Side-chain variants of a minibinder against ribose-5-phosphate isomerase A

The site on ribose-5-phosphate isomerase A posed a problem of mixed chemistry. A helix and the neighbouring strands presented small nonpolar groups and tyrosine rings among acidic and basic side chains, so a binder had to cover the former while accommodating the latter. Variants of a 69-residue helical minibinder were each compared with the best design up to that point, here called the template. All structures and effects on binding came from computational prediction, and none was measured.

Target sequence: MTQDEMKKAAGWAALKYVEKGSIVGVGTGSTVNHFIDALGTMSEEIKGAVSSSVASTEKLEALGIKIFDCNEVASLDIYVDGADEINADREMIKGGGAALTREKIVAAIADKFICIVDGTKAVDVLGTFPLPVEVIPMARSYVARQLVKLGGDPCYREGVITDNGNVILDVYGMKITNPKQLEDQINAIPGVVTVGLFAHRGADVVITGTPEGAKIEE

Starting binder sequence: DYEELAERHGRMSEEERERFIEETIEREGVESARIILAIAFYLSGEAGDDKKMLSTQRLYLRYIAPQRR

Computed backbone of the complex, before any changes:
């Protein structure tokens, strides 16, 4: 089974959590694209979706799924999204696709975060994947210098502008033994919009695509 | 003295900076080169030399980042 086939298995298995008549929170990325395809088979059975990105919105709309403004939705039953890394405590690094800000917003209004990954994403200690930080453009240099003081090696992600009009710094070399504390520290730097640590709000369910199919851990 | 080496690196041309990092990795190892680049990156940012700050990070991405994964 290829990596893409394992992503597909995880994405389709998430359908079991979708309630008829509900509004579904939808993440961003290659694994989520498989969930979006799966959700398309239920397009007439759901009320619609709240999207985390322009890219996911376009894909959902192509399947006839109504997109709700996040401001018009008080809460969601579920949010389905992938991760760049996930640890045993279900804390995550997210933001390789530059959608971390809207992903964190939609996750915050959902009762359950359903994380869909392939097995390569499970780690003991977060930080092998460089930690994305979304930054207001005028603060790029200042935030980078502050990240050096925290022990990271920040790199500007050239050529990338987020859906919110911001830039990304990718922070290499962080061995993240206290993810909640680091999430707080980075979020406190003036000019940071969102850090790619999902530690205060982590996953509630983990669906891992394996060669034997999808493994669900509730 | 890594701070002195980073300051020297910062005074070099773009081509000299890349060669300096390659030679440092060969003689001293990747971690020595990483430290020099981290200091040079920080110092160039403090000096308001955004062009050098960005070129220094590109050396990091080319020579250091592959070794840390």
């Amino acid at each position: 089974m290829t990596q893409d086939e394992m992503k597909k298995a995880a994405g389709w298995a998430a359908l079991k959590y979708v309630e008829k008549g509900s509004i579904v929170g939808v993440g961003t990325g290659s694994t989520v694209n498989h969930f979006i395809d799966a959700l398309g088979t239920m397009s007439e059975e759901i009320k619609g979706a709240v999207s985390s990105s322009v890219a996911s919105t376009e894909k959902l709309e192509a399947l006839g799924i109504k997109i709700f403004d996040c401001n018009e939705v008080a809460s969601l039953d579920i949010y389905v999204d992938g991760a760049d890394e996930i640890n045993a405590d279900r804390e995550m690094i997210k933001g390789g696709g530059a959608a971390l800000t809207r992903e964190k917003i939609v996750a915050a209004i959902a009762d359950k975060f359903i994380c869909i990954v392939d097995g390569t994403k499970a780690v003991d200690v977060l930080g092998t994947f460089p930690l994305p930080v979304e930054v207001i453009p005028m603060a790029r240099s200042y935030v980078a210098r502050q990240l050096v003081k925290l022990g990271g090696d920040p790199c500007y992600r050239e050529g990338v502008i987020t859906d919110n009009g911001n830039v990304i710094l990718d922070v290499y070399g962080m061995k993240i033994t206290n993810p909640k504390q680091l999430e707080d520290q980075i979020n406190a730097i003036p000019g940071v919009v969102t850090v790619g640590l999902f530690a205060h709000r982590g996953a509630d369910v983990v669906i891992t695509g394996t060669p034997e199919g999808a493994k669900i851990e509730e | 003295d890594y701070e002195e080496l980073a300051e020297r690196h910062g005074r070099m041309s773009e081509e000299e900076r890349e060669r300096f990092i390659e030679e440092t990795i060969e003689r001293e190892g990747v971690e020595s080169a990483r430290i020099i680049l981290a200091i040079a990156f920080y110092l160039s940012g403090e000096a308001g030399d955004d062009k050098k700050m960005l070129s220094t990070q590109r050396l990091y991405l080319r020579y250091i980042a592959p070794q840390r994964r």

On this prediction, L54->Q + L61->Y + A65->E would make binding much weaker. In helix 4 of the starting binder, L54 lay against target R140 and Y156, L61 against target C155 and Y172, and A65 against target Y172. None of the replacements kept a stable contact, and the binder adopted a different pose. Larger or more polar groups may have suited this surface poorly, although no single mutation could be blamed.

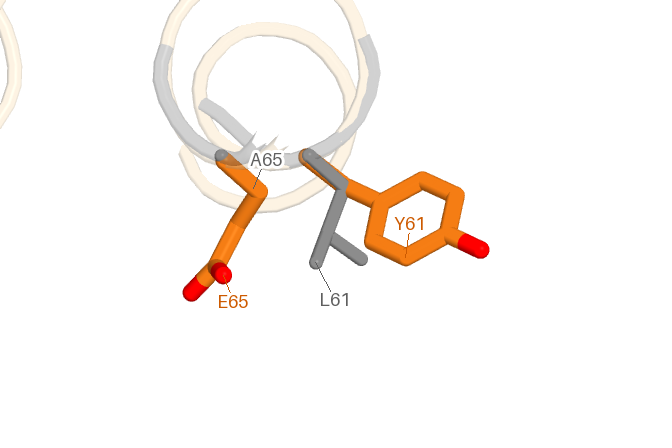
L61->Y and A65->E, with the old binder laid onto the new pose, old side chains gray and new ones orange; target residues, blue in close-ups, are too distant to appear here. Here and below, any dashes link polar atoms that lie close in one sampled model; some don't hold up in repeat predictions, and the text doesn't count them.

The model indicated that F41->W greatly weakened the interface. From binder helix 3, phenylalanine had touched target A144, V148 and P154, whereas tryptophan reached only A144. Binder Y42 also lost target V148 and K149, and binder M53 lost target S141, though binder L54 gained target E158. The larger indole probably did not fit the space available.

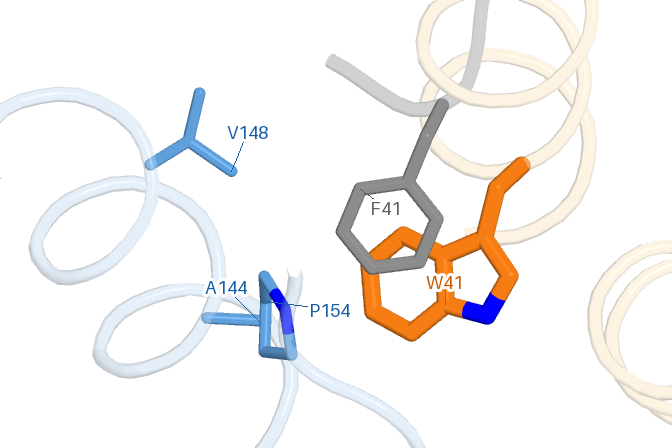
F41->W with target A144, V148 and P154.

Versus the template, the R58->A variant was probably the stronger binder, and it became the new template. The mutation removed a salt bridge from helix 4 to target E158, and alanine made no lasting contact. The pose shifted, bringing binder A38, F41 and Y42 against target V148, C155 and A144, respectively, while binder F41, Y42 and M53 parted from target V148, K149 and S141. The benefit may have come from this reseating of helix 3.

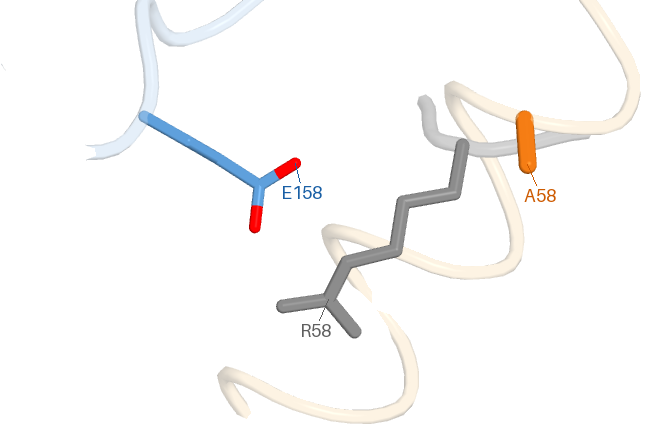
R58->A with target E158.

For the E46->Y + Q57->F + R68->E variant, predicted binding deteriorated sharply. In the template, E46 formed a salt bridge with target R145, Q57 rested on target C155 and Y156 and hydrogen-bonded to the Y156 backbone, and R68 paired with target D153 and bonded to the backbone of target G173. The variant could not be placed reliably. The aromatic replacements could not reproduce those polar interactions, and glutamate might have repelled D153, but these effects were not separated.

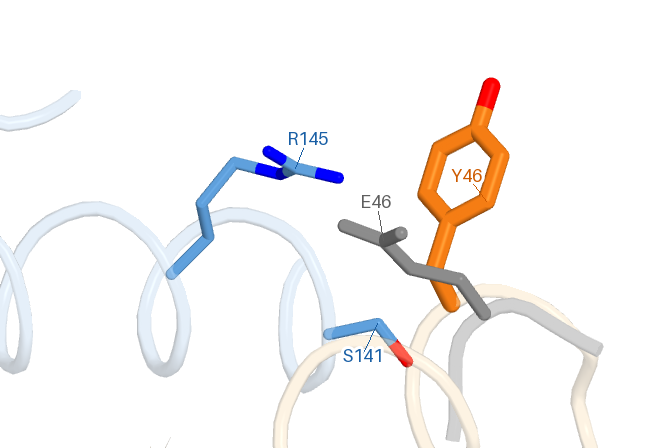
E46->Y with target S141 and R145, the variant laid onto the earlier design's pose.

With L43->F + E46->D + R68->K, the computed affinity fell far below that of the template. Binder L43 had only grazed target R145, and phenylalanine made no persistent contact. Binder D46 kept the salt bridge to R145 and made a backbone hydrogen bond to target S141. Binder K68 held neither target D153 nor G173, and binder Y42 lost target A144. Conserving charge thus did not conserve contacts, though the responsible mutation remained uncertain.

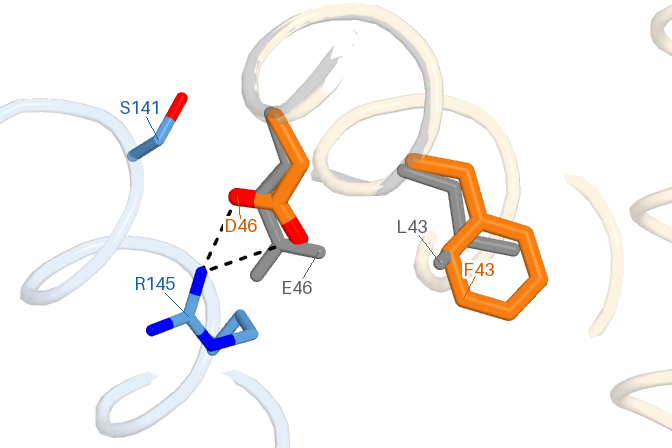
E46->D and L43->F with target S141 and R145.

By this prediction, Y42->L would make binding much weaker. The tyrosine on binder helix 3 had covered A144, R145 and V148 of the target helix, and with leucine no dependable pose emerged. In this template, the smaller side chain may have offered too little surface to hold the helices together.

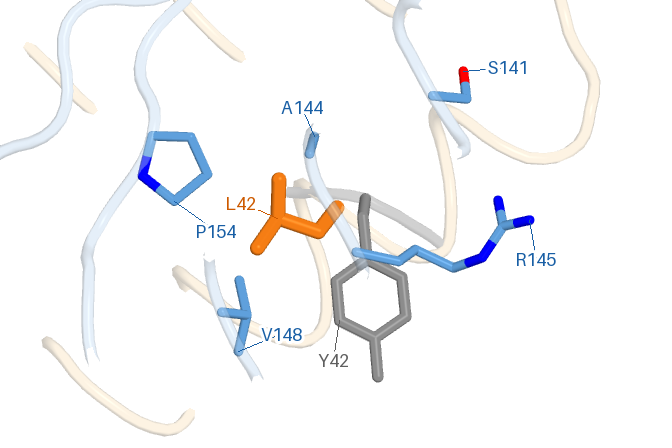
Y42->L with target S141, A144, R145, V148 and P154.

According to the model, A38->V + Y42->L + R68->Y strengthened the interface, and all three mutations were carried forward. Binder V38 kept alanine's contact with target V148 and extended to D153, while L42 covered target A144, R145 and V148. At binder position 68, polar bonds to target D153 and G173 gave way to a ring lying against Y172 and G173. Binder F41 lost target A144, and binder G45 lost a backbone hydrogen bond to target S141. Since Y42->L alone had fared badly, its effect apparently depended on one or both accompanying mutations, perhaps through their added packing.

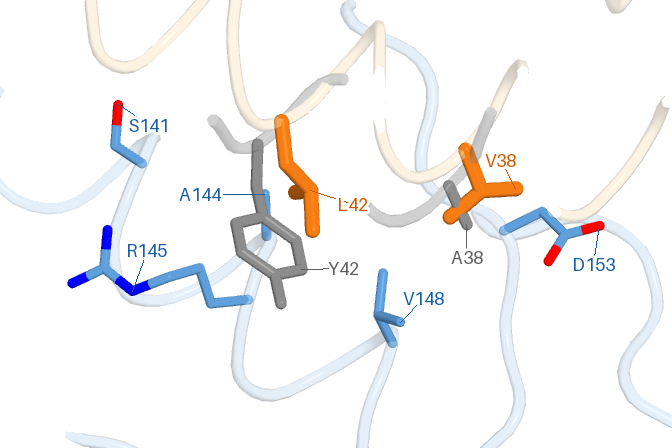
Y42->L and A38->V with target S141, A144, R145, V148 and D153.

Against this template, the R34->H + L61->I + Y68->A variant was predicted to be a far weaker binder. Binder R34 had formed a salt bridge with target D153, L61 had contacted target C155 and Y172, and Y68 had covered target Y172 and G173. The variant's placement was too uncertain to assign contacts. Histidine is shorter than arginine and mostly neutral, isoleucine branches nearer the backbone than leucine, and alanine lacks a ring, so any of the changes could have contributed.

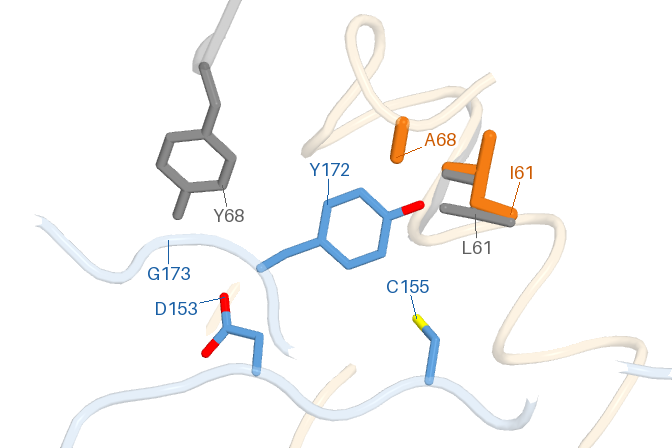
Y68->A and L61->I with target D153, C155, Y172 and G173, the variant laid onto the earlier design's pose.

For the L42->A variant, modelled binding deteriorated greatly. Leucine had spanned target A144, R145 and V148, but alanine merely brushed R145. New packing of binder E46 against R145 did not compensate, which suggested that position 42 needed enough nonpolar bulk to reach across the target helix.

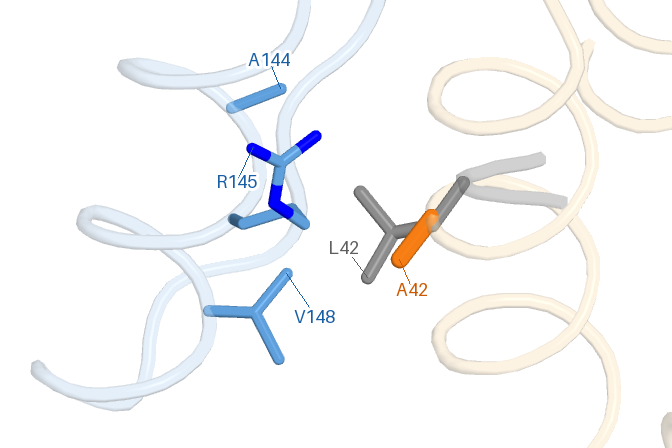
L42->A with target A144, R145 and V148.

With L54->I, the expected affinity was neither appreciably raised nor lowered, and the template kept leucine. Both isomers leaned on target E158 from helix 4. This contact with a target loop seemed insensitive to where the side chain branched.

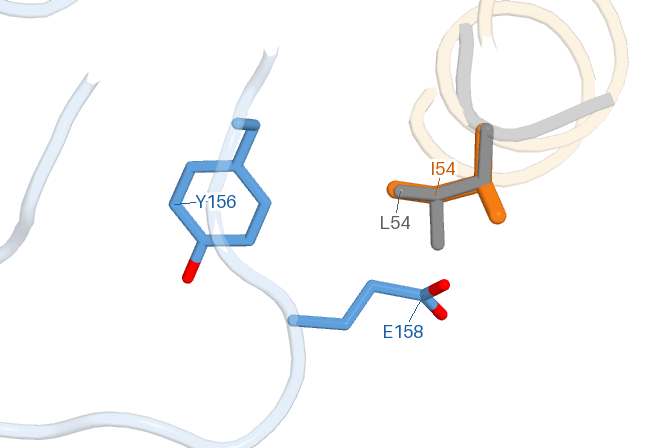
L54->I with target Y156 and E158.

As predicted here, Q57->D would make binding much weaker. The binder glutamine had lain along target C155 and Y156 while hydrogen-bonding to the Y156 backbone, and the aspartate variant had no trustworthy pose. Aspartate is shorter, cannot donate a side-chain hydrogen bond when ionized, and is costly to remove from water, all plausible disadvantages against this strand.

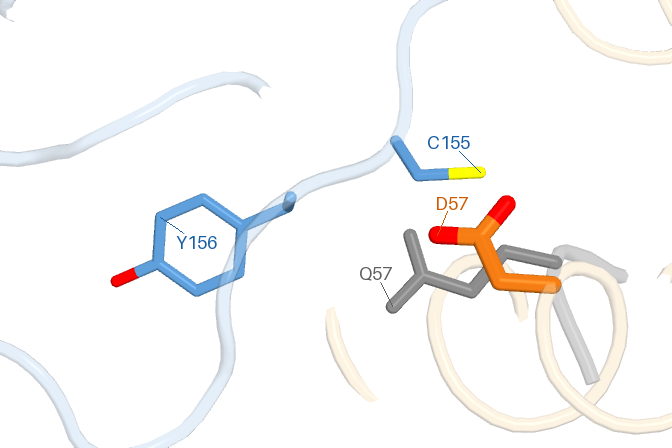
Q57->D with target C155 and Y156, the variant laid onto the earlier design's pose.

The model indicated that A58->R strengthened the interface, and arginine returned to the template. Alanine had made no regular contact, and arginine only skimmed target E158, without its original salt bridge. The backbone hydrogen bond between binder G45 and target S141 reappeared. Removing this arginine had helped earlier, so its value seemed to depend on the surrounding sequence, in a way the local contacts did not explain.

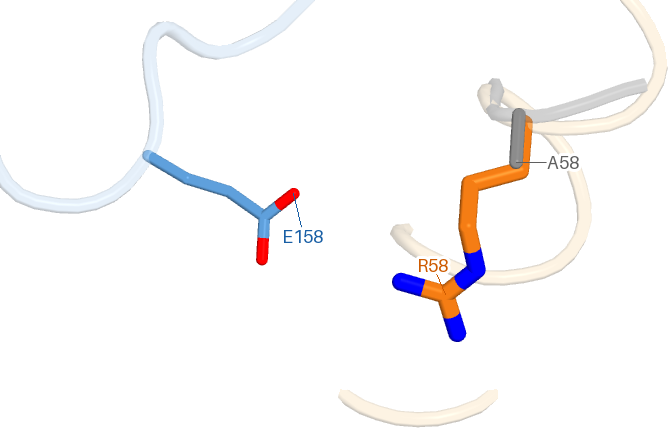
A58->R with target E158.

Versus the template, the R69->T variant was predicted to bind about equally well, and it was not retained. The binder's terminal arginine lightly touched target T128, and threonine was similarly marginal against T128 and Y172. Neither appeared to contribute much.

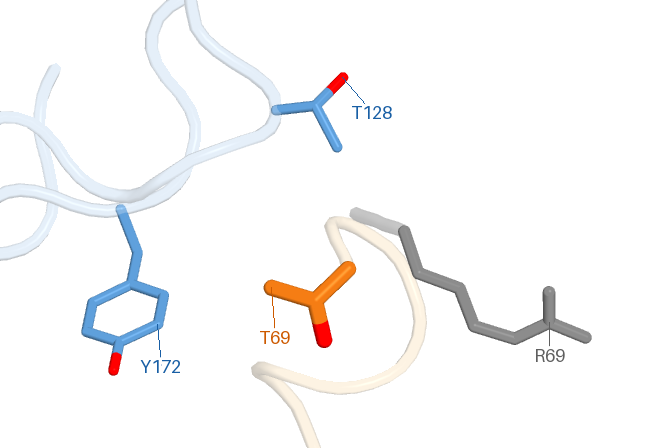
R69->T with target T128 and Y172.

For the Y60->K variant, computed binding deteriorated severely. The tyrosine on binder helix 4 had hydrogen-bonded to target D153 and nestled against D153, C155 and Y172. Lysine kept contact with D153, formed a salt bridge to it and bonded to the target P154 backbone, but lost C155 and Y172. Binder R34 lost its hold on D153, while binder Y68 came against that residue. The new ion pair probably just displaced an existing one, at the cost of aromatic packing.

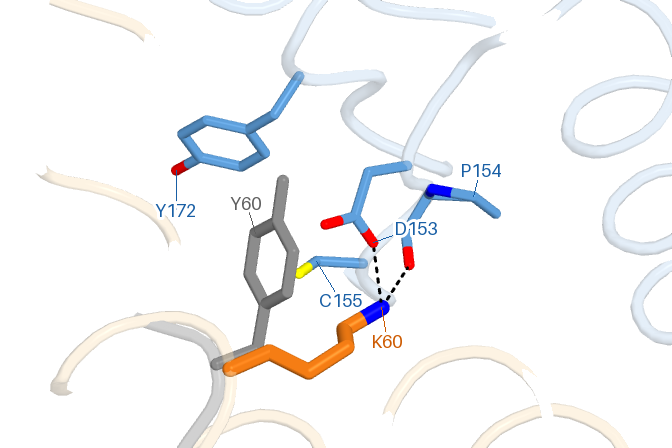
Y60->K with target D153, P154, C155 and Y172.

With H9->F + S55->Q + R62->K, predicted affinity stayed near that of the template, which was kept. Binder position 9 lay in helix 1 and positions 55 and 62 in helix 4. None engaged the target consistently before or after mutation, which likely explained the tolerance.

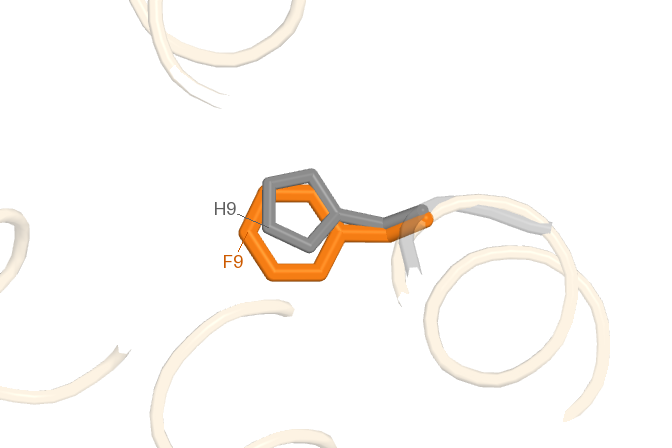
H9->F, with no target residue close enough to be drawn.

On this prediction, R58->Y would make binding weaker. Arginine's glancing contact with target E158 disappeared, and tyrosine found no stable partner. A loose electrostatic attraction may have been lost in this template, although the earlier gain with alanine showed that a positive charge here was not always preferred.

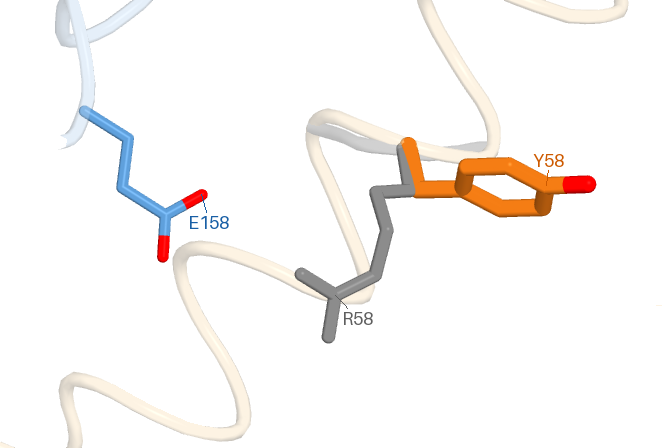
R58->Y with target E158.

In the model, L42->Y weakened the interface. Tyrosine covered target R145, V148 and K149, whereas leucine had covered A144, R145 and V148. Binder F41 moved from target C155 to A144 and V148, and binder M53 gained target S141. Binder R34 stopped packing against target D153, and binder G45 lost its bond to S141. With V38 and Y68 present in the binder, leucine apparently allowed helix 3 to sit more favorably, reversing the earlier preference.

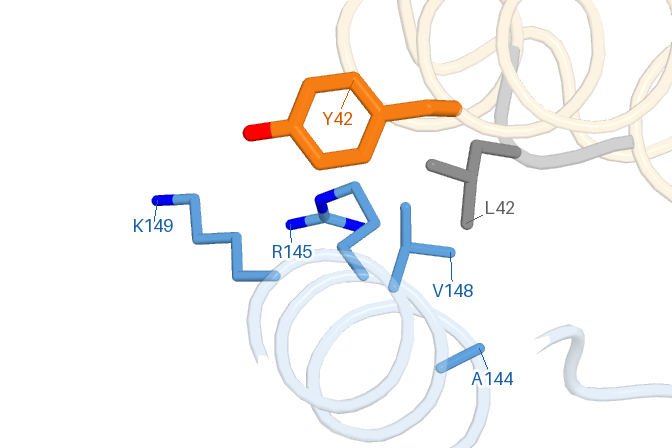
L42->Y with target A144, R145, V148 and K149.

Compared with the template, the L42->K variant was expected to be a much weaker binder. Leucine's contacts with target A144, R145 and V148 gave way to an arrangement that could not be reliably defined. Lysine would have brought a positive charge onto a largely nonpolar patch beside R145, where desolvation and repulsion probably both opposed it.

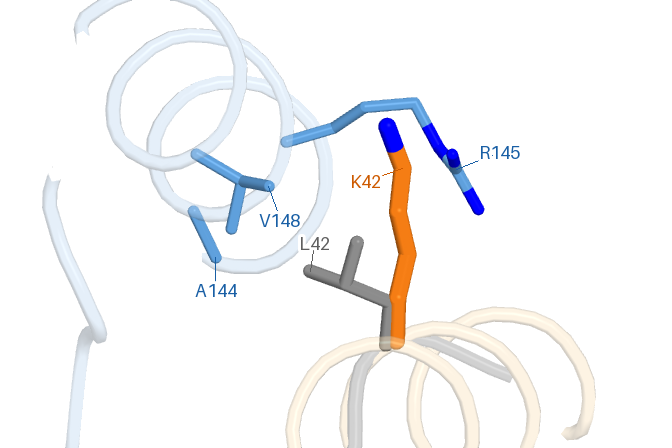
L42->K with target A144, R145 and V148, the variant laid onto the earlier design's pose.

The best design overall was the template obtained when R58 was restored. It differed from the start by A38->V + Y42->L + R68->Y, ranked far above it in predicted binding, and had a confidently modelled interface.

Final binder sequence: DYEELAERHGRMSEEERERFIEETIEREGVESARIILVIAFLLSGEAGDDKKMLSTQRLYLRYIAPQYR

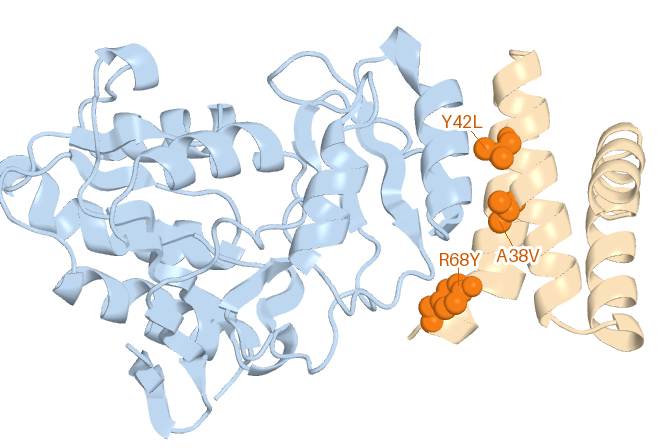
The whole final complex, with the target pale blue, the binder pale orange and the side chains that differ from the start as orange spheres.

Taken together, the predictions favored closely fitted packing from binder helices 3 and 4, bordered by polar contacts. On helix 3, they preferred phenylalanine at 41 against target P154 and C155, and leucine at 42 across target A144, R145 and V148. The leucine was favored only in designs that also carried valine at 38 and tyrosine at 68. On helix 4, they preferred glutamine at 57 to reach the target Y156 backbone, and tyrosine at 60 to bond to target D153 while covering C155 and Y172. Binder L61, A65 and Y68 gathered around target Y172, and binder R34, E46 and D50 paired with target D153, R145 and R140, respectively, but these positions were changed only in combination or, for D50, not at all.

The predictions disfavored tryptophan at binder position 41, alanine or lysine at 42, aspartate at 57 and lysine at 60. Arginine was preferred at 58 in the final setting, while isoleucine at 54 and the changes tried at 9, 55, 62 and 69 made little difference. Because the preferences at 42 and 58 reversed between templates, the predictions argued for reassessing those side chains whenever the rest of the interface changed.